# A minibinder for a Limnohabitans TNase-like protein

The target is a TNase-like domain-containing protein from unclassified Limnohabitans.

Target sequence: MNKLIATFFLLFSCAIEAGTLQGKVVGVADGDSLTILDEHKIRLQGIDAPEKAQAFGQKSKQSLYRLAHNKQATVEFQKKDKNGRTVGKVTVNGTDICLEQIKLGMAWHYKQFESEQPKQDRIYYQQAELAAKAQALGIWKDQNSTPPWEFRKQTK

Starting binder: DEDEDEDEDEDEDESDREREEFREILAEFLLMALILLQNGGDNEYTRRIIQEIIEFLKQLAKANDDENRPLIDALIAILEALLARLRR

Backbone model:
């Protein structure tokens, strides 16, 4: 009578690599990393902030702290990285704070993971980076600023 | 009595907003170049930023083979002409 059930169970396996998390921001590690409720570590998608040892490292962290700390965040994510962090777009009060870090000159647009970023966001983030450069905001006050991915290669 | 099932109108309105937003993005690139030259003047750094804008627009043109392509190409041509006038 009920032979059909076993076949359909295999078809309803959900991929859980994409999703949405919501929670209060309880920690900010640096300019592109934060922690939400129950120790969920979040990597801000599409940006790369200065390293702690780089110029603007502390200012970039303080900027993200002002944008996010003790506030309710929504994280739209596609995957976790090699360190177990959820990589996603973080929204606070309707504002994309990944994009805000770029607009303020507190982070680079990070193109290495660009294929996972929505096409429209890639355009917005690149435009925001060029605008911050044009206005000499934050990290762009130094016309010869080293991006963090190059800084990491030099300090290995 | 009103029509209750106007799904096509919503799709057209969203598509129109996306095209308008895209054109606004393109206009902002031209404005950035003009502001750079007005405030920063003609120097190697300013020309490098304008060249970065041109390179991004070329990538965008390759990704867009629709009604936006001619506008992207026109903006590229304007910025390239601007750089040529600034050369030594």
């Amino acid at each position: 009578m009920n032979k059909l059930i076993a076949t359909f169970f295999l078809l309803f396996s959900c991929a859980i690599e994409a999703g949405t998390l919501q929670g209060k921001v309880v920690g900010v590690a640096d300019g592109d990393s934060l922690t939400i409720l129950d120790e969920h570590k979040i990597r801000l998608q599409g940006i790369d902030a200065p390293e702690k040892a780089q110029a603007f490292g502390q200012k970039s962290k303080q900027s993200l702290y002002r944008l996010a700390h003790n506030k309710q965040a929504t994280v739209e994510f596609q995957k976790k990285d090699k360190n177990g962090r959820t990589v996603g777009k973080v929204t606070v009060n309707g504002t994309d704070i990944c994009l805000e870090q770029i607009k303020l000159g507190m982070a680079w647009h990070y193109k290495q993971f660009e294929s996972e970023q929505p096409k429209q966001d890639r355009i917005y983030y690149q435009q925001a980076e060029l605008a911050a450069k044009a206005q000499a905001l934050g990290i762009w006050k130094d016309q010869n600023s080293t991006p963090p991915w190059e800084f990491r290669k030099q300090t290995k | 009595d009103e029509d209750e099932d106007e799904d096509e109108d919503e799709d057209e309105d969203e598509s129109d907003r996306e095209r308008e937003e895209f054109r606004e993005i393109l206009a902002e690139f031209l404005l950035m170049a003009l502001i750079l030259l007005q405030n920063g003047g003609d120097n190697e750094y300013t020309r490098r930023i304008i060249q970065e804008i041109i390179e991004f627009l070329k990538q965008l043109a390759k990704a867009n083979d629709d009604e936006n392509r001619p506008l992207i190409d026109a903006l590229i041509a304007i910025l390239e002409a601007l750089l040529a006038r600034l050369r030594r």

None of these binders was made or tested, so every structure and binding effect here is a prediction.

## Contacts with K133 and Q127

Round 1 combined R48Q, E52K and A63P, and was flagged for a large predicted loss of affinity. On the binder's helix 2, E52 had formed a salt bridge with the target's K133, and a lysine there would set positive charge against positive charge. R48 and the loop residue A63 had only grazed the target's Q143 and K119. The variant had no reliable pose, so the starting design stayed.

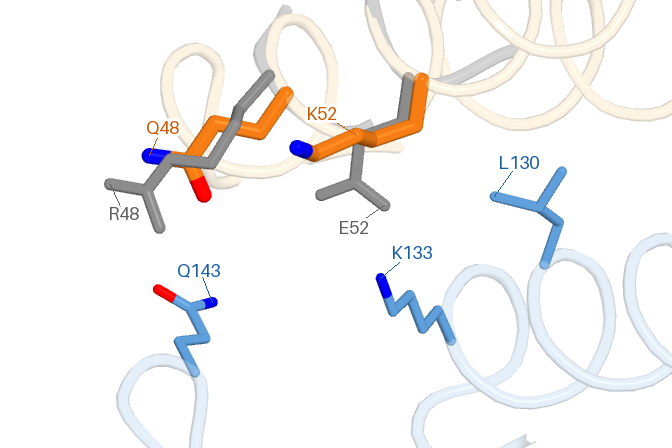
E52K and R48Q laid onto the earlier pose near L130, K133 and Q143, with old side chains gray, new ones orange and target residues blue. In every panel, a dashed line is a polar contact in that particular model; the text counts only contacts that most of the models share.

In round 2, F22L, I25D and E52Y made the binder bind much worse in the prediction. F22 had been peripheral, but I25, on helix 1, had rested against the target's I123, Y124 and Q127. Aspartate would bring charge into that largely nonpolar contact, while tyrosine could not replace E52's salt bridge. No dependable complex emerged.

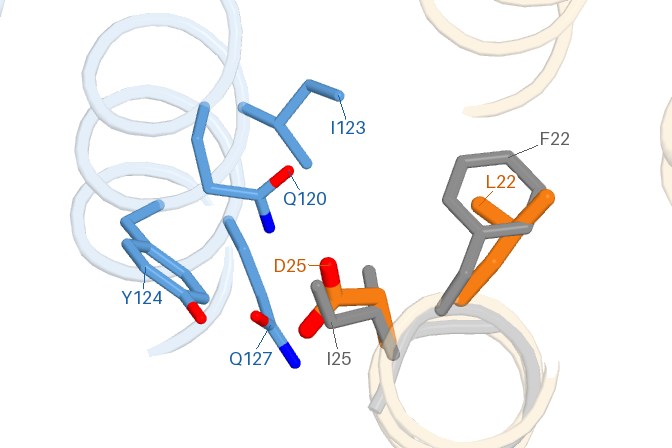
I25D and F22L laid onto the earlier pose beside the target's Q120, I123, Y124 and Q127.

Round 3's variant, with M32G, Y45F and E52D, was predicted to be a far worse binder than the best design so far. M32 had lain against the target's Q127, L130 and A131, and Y45 against Q143. Glycine removes a side chain and tends to destabilize helices, and aspartate keeps E52's charge with less reach. Either might explain the uncertain placement.

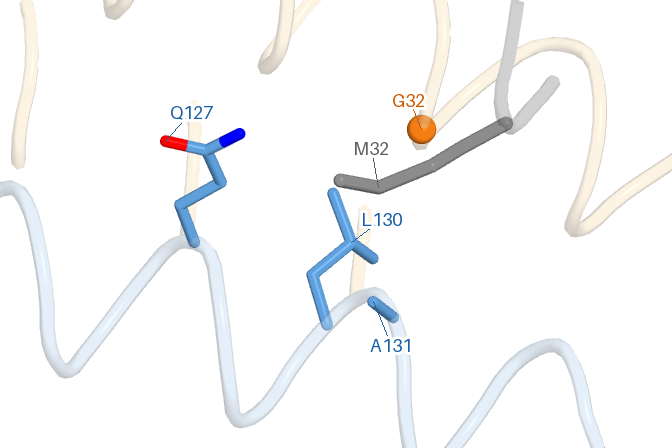
M32G with the target's Q127, L130 and A131.

When round 4 introduced E28D, F56R and A63L, modelled affinity fell sharply. E28 had hydrogen-bonded to the target's Q127, and F56, on helix 2, had covered I123 and Q126. No convincing pose remained, perhaps because a shorter acid reached less well or a charged arginine could not stand in for an aromatic ring.

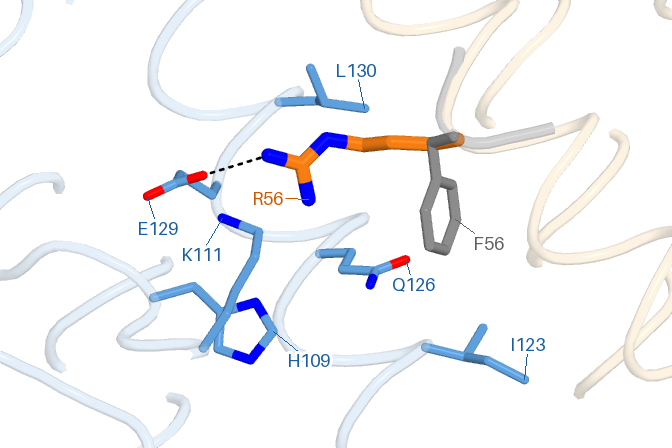
F56R among the target's H109, K111, I123, Q126, E129 and L130.

## The middle of helix 1

Round 5's M32T, L36F and A63R, compared with the best design so far, produced roughly equivalent predicted binding. T32 kept contact with the target's L130 and hydrogen-bonded to Q127, while E28 lost its bond to that residue. F36 touched the target's K133 as well as A134, and R63 stayed marginal. The binder's F22 and F29 gained packing on I123. Gains and losses apparently balanced, and the mutations were not kept.

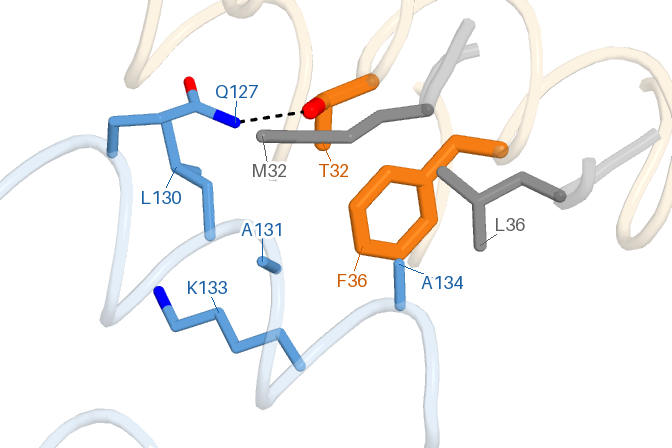
M32T and L36F beside the target's Q127, L130, A131, K133 and A134.

The predicted verdict on round 6's I25V, M32R and F56H was greatly reduced binding. All three altered hydrophobic contacts: valine shortened one, arginine put a charge beside the target's L130, and histidine offered I123 a more polar ring. Without a trustworthy pose, their effects could not be separated.

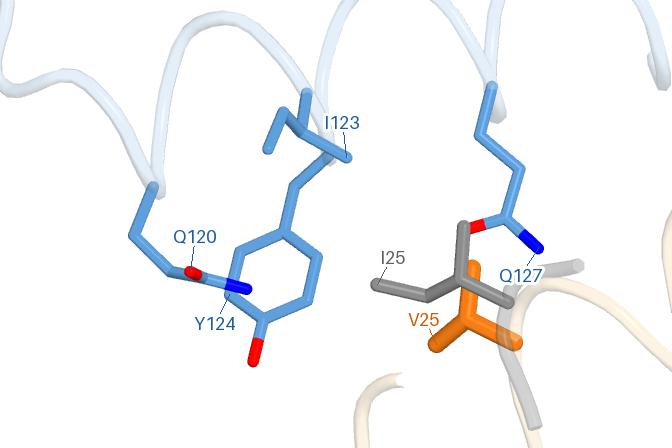
I25V laid onto the earlier pose near the target's Q120, I123, Y124 and Q127.

Round 7 tried I25Y, E28S and Y45Q, and drew a flag for a steep loss of predicted affinity. Tyrosine may have crowded the space I25 occupied by the target's Y124, serine was probably too short to reach Q127, and glutamine removed the ring next to Q143. The binder could not be placed with confidence.

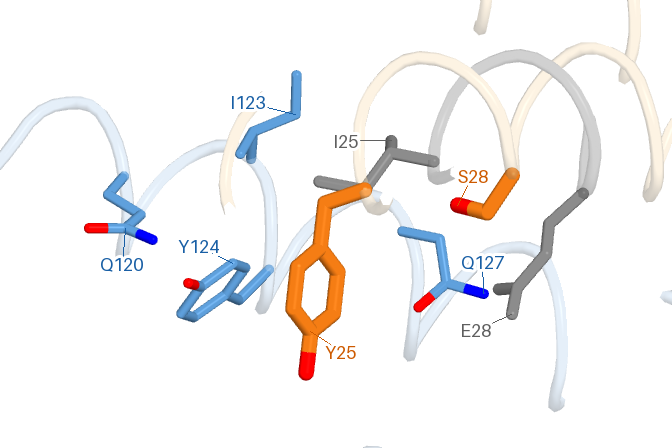
I25Y and E28S with the target's Q120, I123, Y124 and Q127.

In round 8, M32L, Y45T and A63K made the modelled binder bind worse. L32 exchanged contact with the target's Q127 for A134, T45 only brushed Q143, and K63 made no lasting contact. The binder's E21 and E28 also lost their hydrogen bonds to Y124 and Q127, suggesting a looser fit along helix 1. The starting design remained the best so far.

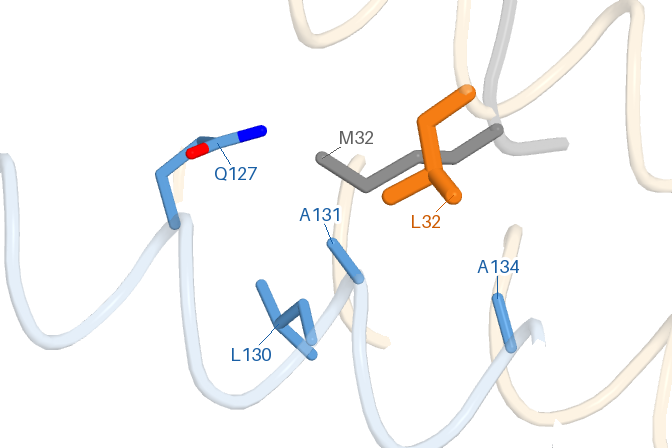
M32L against the target's Q127, L130, A131 and A134.

## Helix 2 and its neighbors

Round 9's variant, with F29V, E55S and N64P, was a better predicted binder than the best design so far, and replaced it. F29, on helix 1, had packed against the target's Q127 and L130, yet none of the new residues touched the target steadily. The binder's F56 now reached Q127, possibly using room the ring had vacated, while I25 lost contact with I123 and E28 lost its hydrogen bond. These contacts do not readily explain the gain.

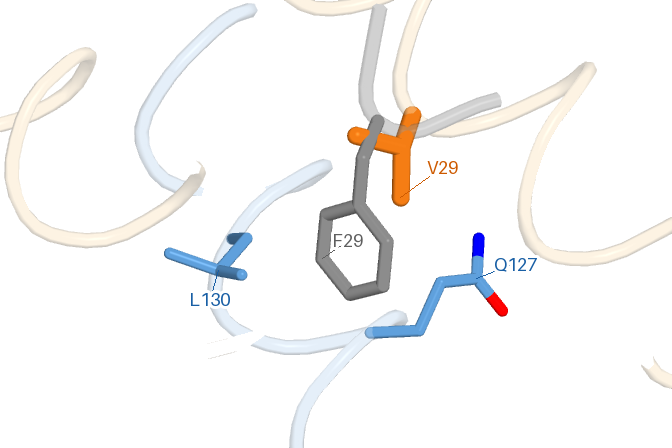
F29V near the target's Q127 and L130.

With E28S, Y45R and E52K in round 10, computed affinity dropped steeply and no reliable pose was found. E28 had still leaned on the target's Q127, Y45 on Q143, and E52 on L130 alongside its salt bridge. Two new positive charges near the target's K133 plausibly repelled it. The round 9 design stayed.

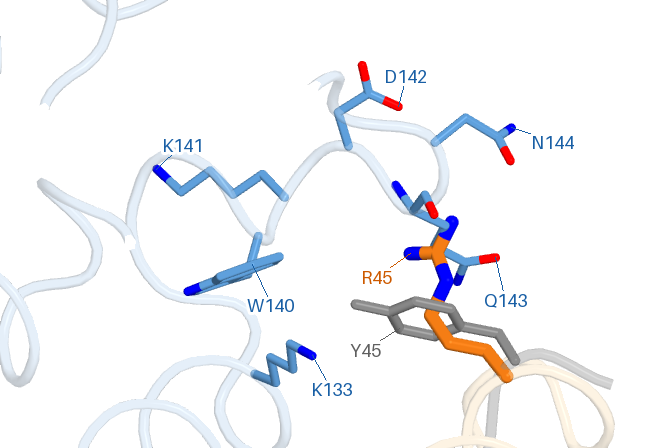
Y45R laid onto the earlier pose near the target's K133 and W140 through N144.

Round 11's D42R, I49V and D73E produced tighter predicted binding than the best design so far, and were carried forward. R42, in a loop, and E73, on helix 3, made no steady target contact, while V49 touched the target's K133 as isoleucine had. However, the binder's Y45 now hydrogen-bonded to the backbone of K133, and R48 to the backbone of Q143. The smaller valine may have let helix 2 settle closer, though it was never tried alone. E52 also came near the target's like-charged E129, a possible cost.

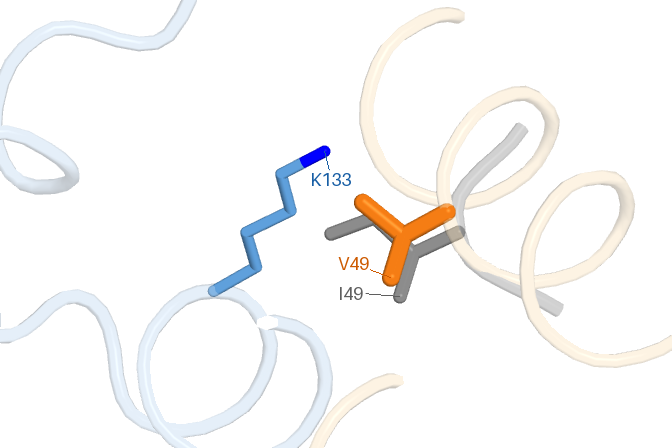
I49V beside the target's K133.

For round 12's I25L, R48E and E52M, the predicted verdict was much weaker binding, with no credible pose. Leucine reshaped the side chain touching the target's Q127. Glutamate could not donate R48's hydrogen bond to Q143, and methionine gave up the salt bridge to K133. Any relief from removing the charge near E129 apparently did not compensate.

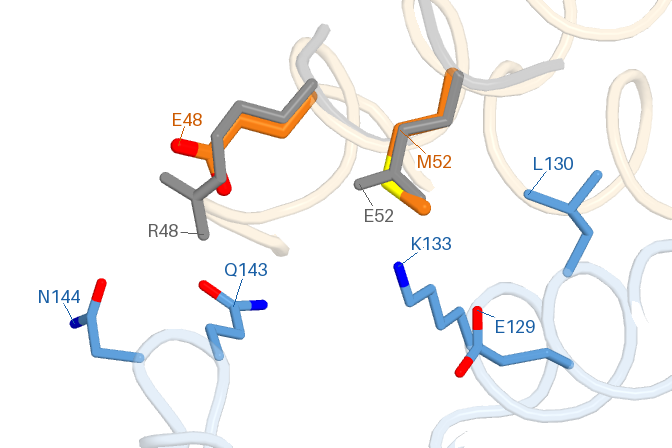
E52M and R48E laid onto the earlier pose near the target's E129, L130, K133, Q143 and N144.

## From Y124 to the Q143 loop

Round 13 brought E21Y, I25S and I53Q, and was flagged for a large expected loss of affinity. Y21 packed on the target's Y124 instead of hydrogen-bonding to it, S25 moved from Q127 to I123 and Y124, and Q53 kept L130 while bonding to Q126. The whole pose shifted: the binder's F22 and L26 gained contacts, but M32 lost Q127 and A134, and I35 lost Q135. Making two hydrophobic residues polar may have unseated the helices.

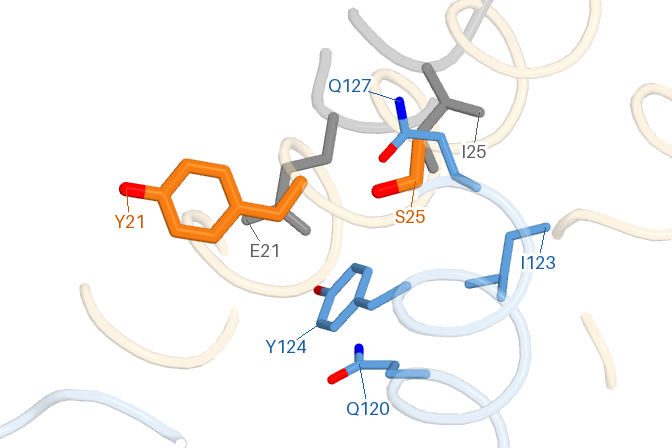
I25S and E21Y with the target's Q120, I123, Y124 and Q127.

In round 14, Y45F, R48K and V49I made the binder bind worse in the prediction. F45 still met the target's Q143 but lacked the hydroxyl that had bonded to K133's backbone, and K48 lost steady contact altogether. I49 still touched K133. Undoing round 11's backbone hydrogen bonds probably explains the decline.

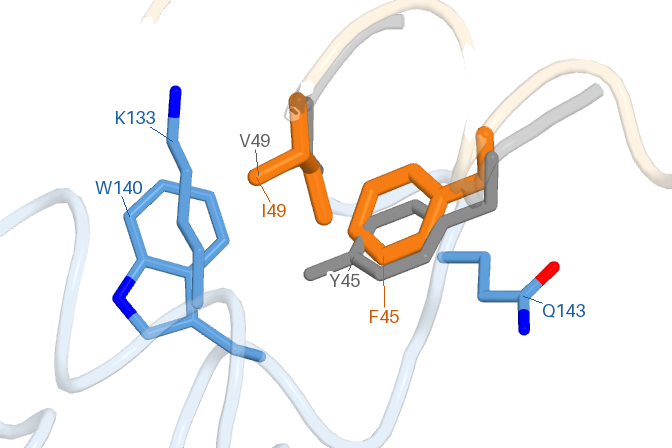
Y45F and V49I near the target's K133, W140 and Q143.

Round 15's variant, with M32I, Y45L and R48T, was modelled as a far worse binder than the best design so far. L45 only skimmed the target's K133, W140 and Q143, and T48 had no stable contact, so the backbone bonds again disappeared. I32 kept L130 and A131 but lost Q127 and A134, and the binder's I35 left Q135. Both helices seemed to lose grip.

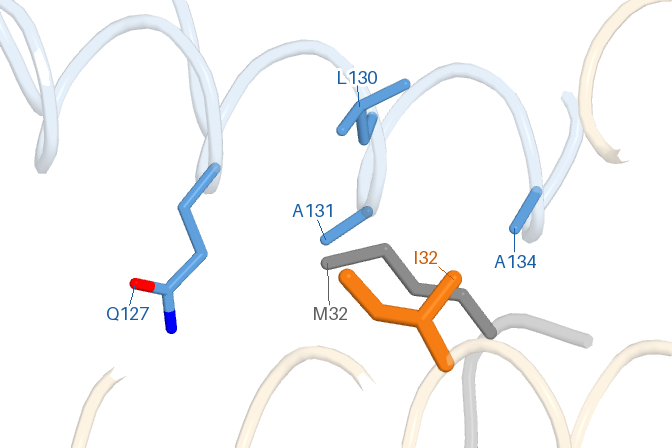
M32I with the target's Q127, L130, A131 and A134.

When round 16 made F22I, R23Q and I25V, predicted affinity was about preserved. Positions 22 and 23 had no consistent target contact before or after, and V25 met the target's Q127 as isoleucine had. This suggests that round 6's loss owed more to M32R or F56H, although the surrounding sequence had since changed. The round 11 design stayed.

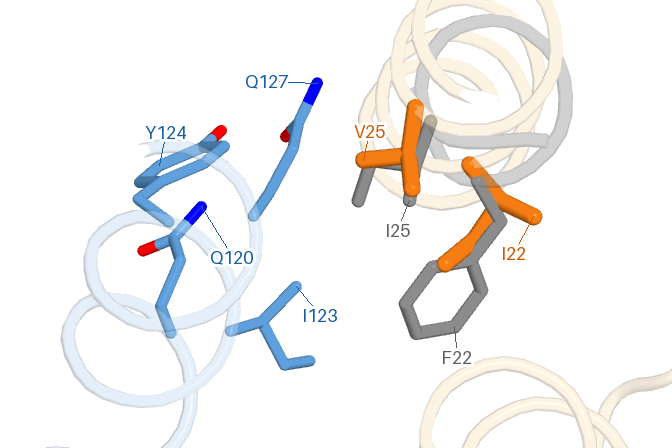
I25V and F22I near the target's Q120, I123, Y124 and Q127.

Round 17's E21L, M32A and I53M produced tighter predicted binding than the best design so far, and were kept. L21 traded a hydrogen bond with the target's Y124 for packing against Q120 and Y124. A32 touched only A131, M53 maintained contact with L130, and the binder's I25 regained I123. Small, helix-friendly alanine may have eased helix 1 closer, but no mutation was isolated.

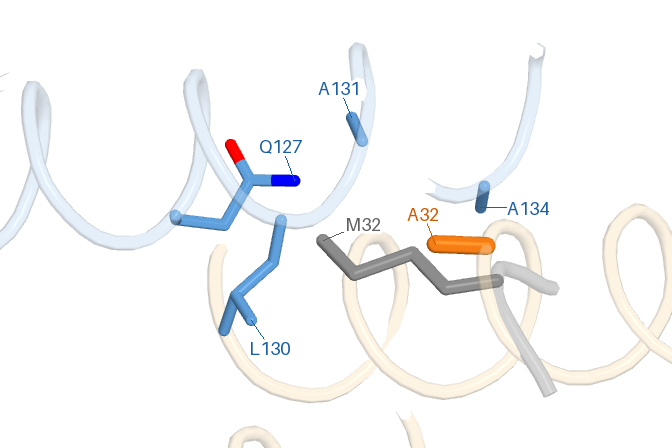
M32A beside the target's Q127, L130, A131 and A134.

## The whole interface

The round 17 design was the best overall, with a confidently modelled interface and far better predicted binding than the start. It carried E21L, F29V, M32A, I49V, I53M, E55S, N64P, D42R and D73E.

Final binder: DEDEDEDEDEDEDESDRERELFREILAEVLLAALILLQNGGRNEYTRRVIQEMISFLKQLAKAPDDENRPLIEALIAILEALLARLRR

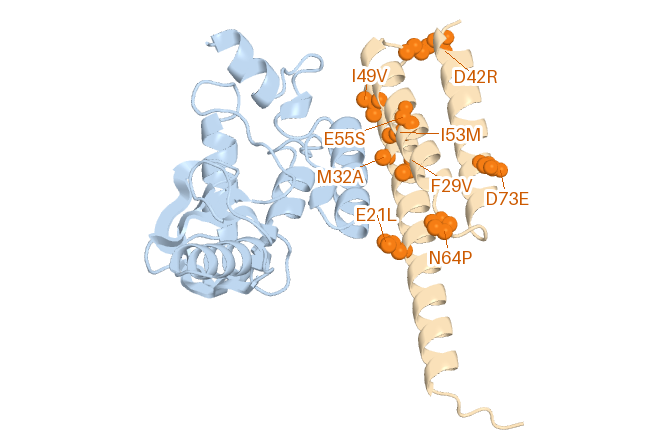
The final complex, with the target pale blue, the binder pale orange and side chains changed from the start as orange spheres.

The predictions favor two binder helices laid along the target's helix from Q120 to Q135. On helix 1, that means leucine at 21 against Y124, isoleucine or valine at 25 and glutamate at 28 against Q127, and hydrophobic I35 and L36 against Q135 and A134. Positions 29 and 32 need not be bulky: the best design had valine and alanine.

On helix 2, they favor hydrophobic M53, F56 and L60 over the target's L130 and I123, with a compact V49 beside K133. Polar contacts complete the fit: E52 pairs with K133, Y45's hydroxyl bonds to that residue's backbone, and R48 bonds to the backbone of Q143.

Every variant that replaced Y45, R48, E52 or F56 was predicted to bind worse, even with conservative substitutions, though always alongside other mutations. The predictions also argue against positive charge at 45 or 52, polar or large aromatic residues at 25, and glycine, arginine, leucine or isoleucine at 32.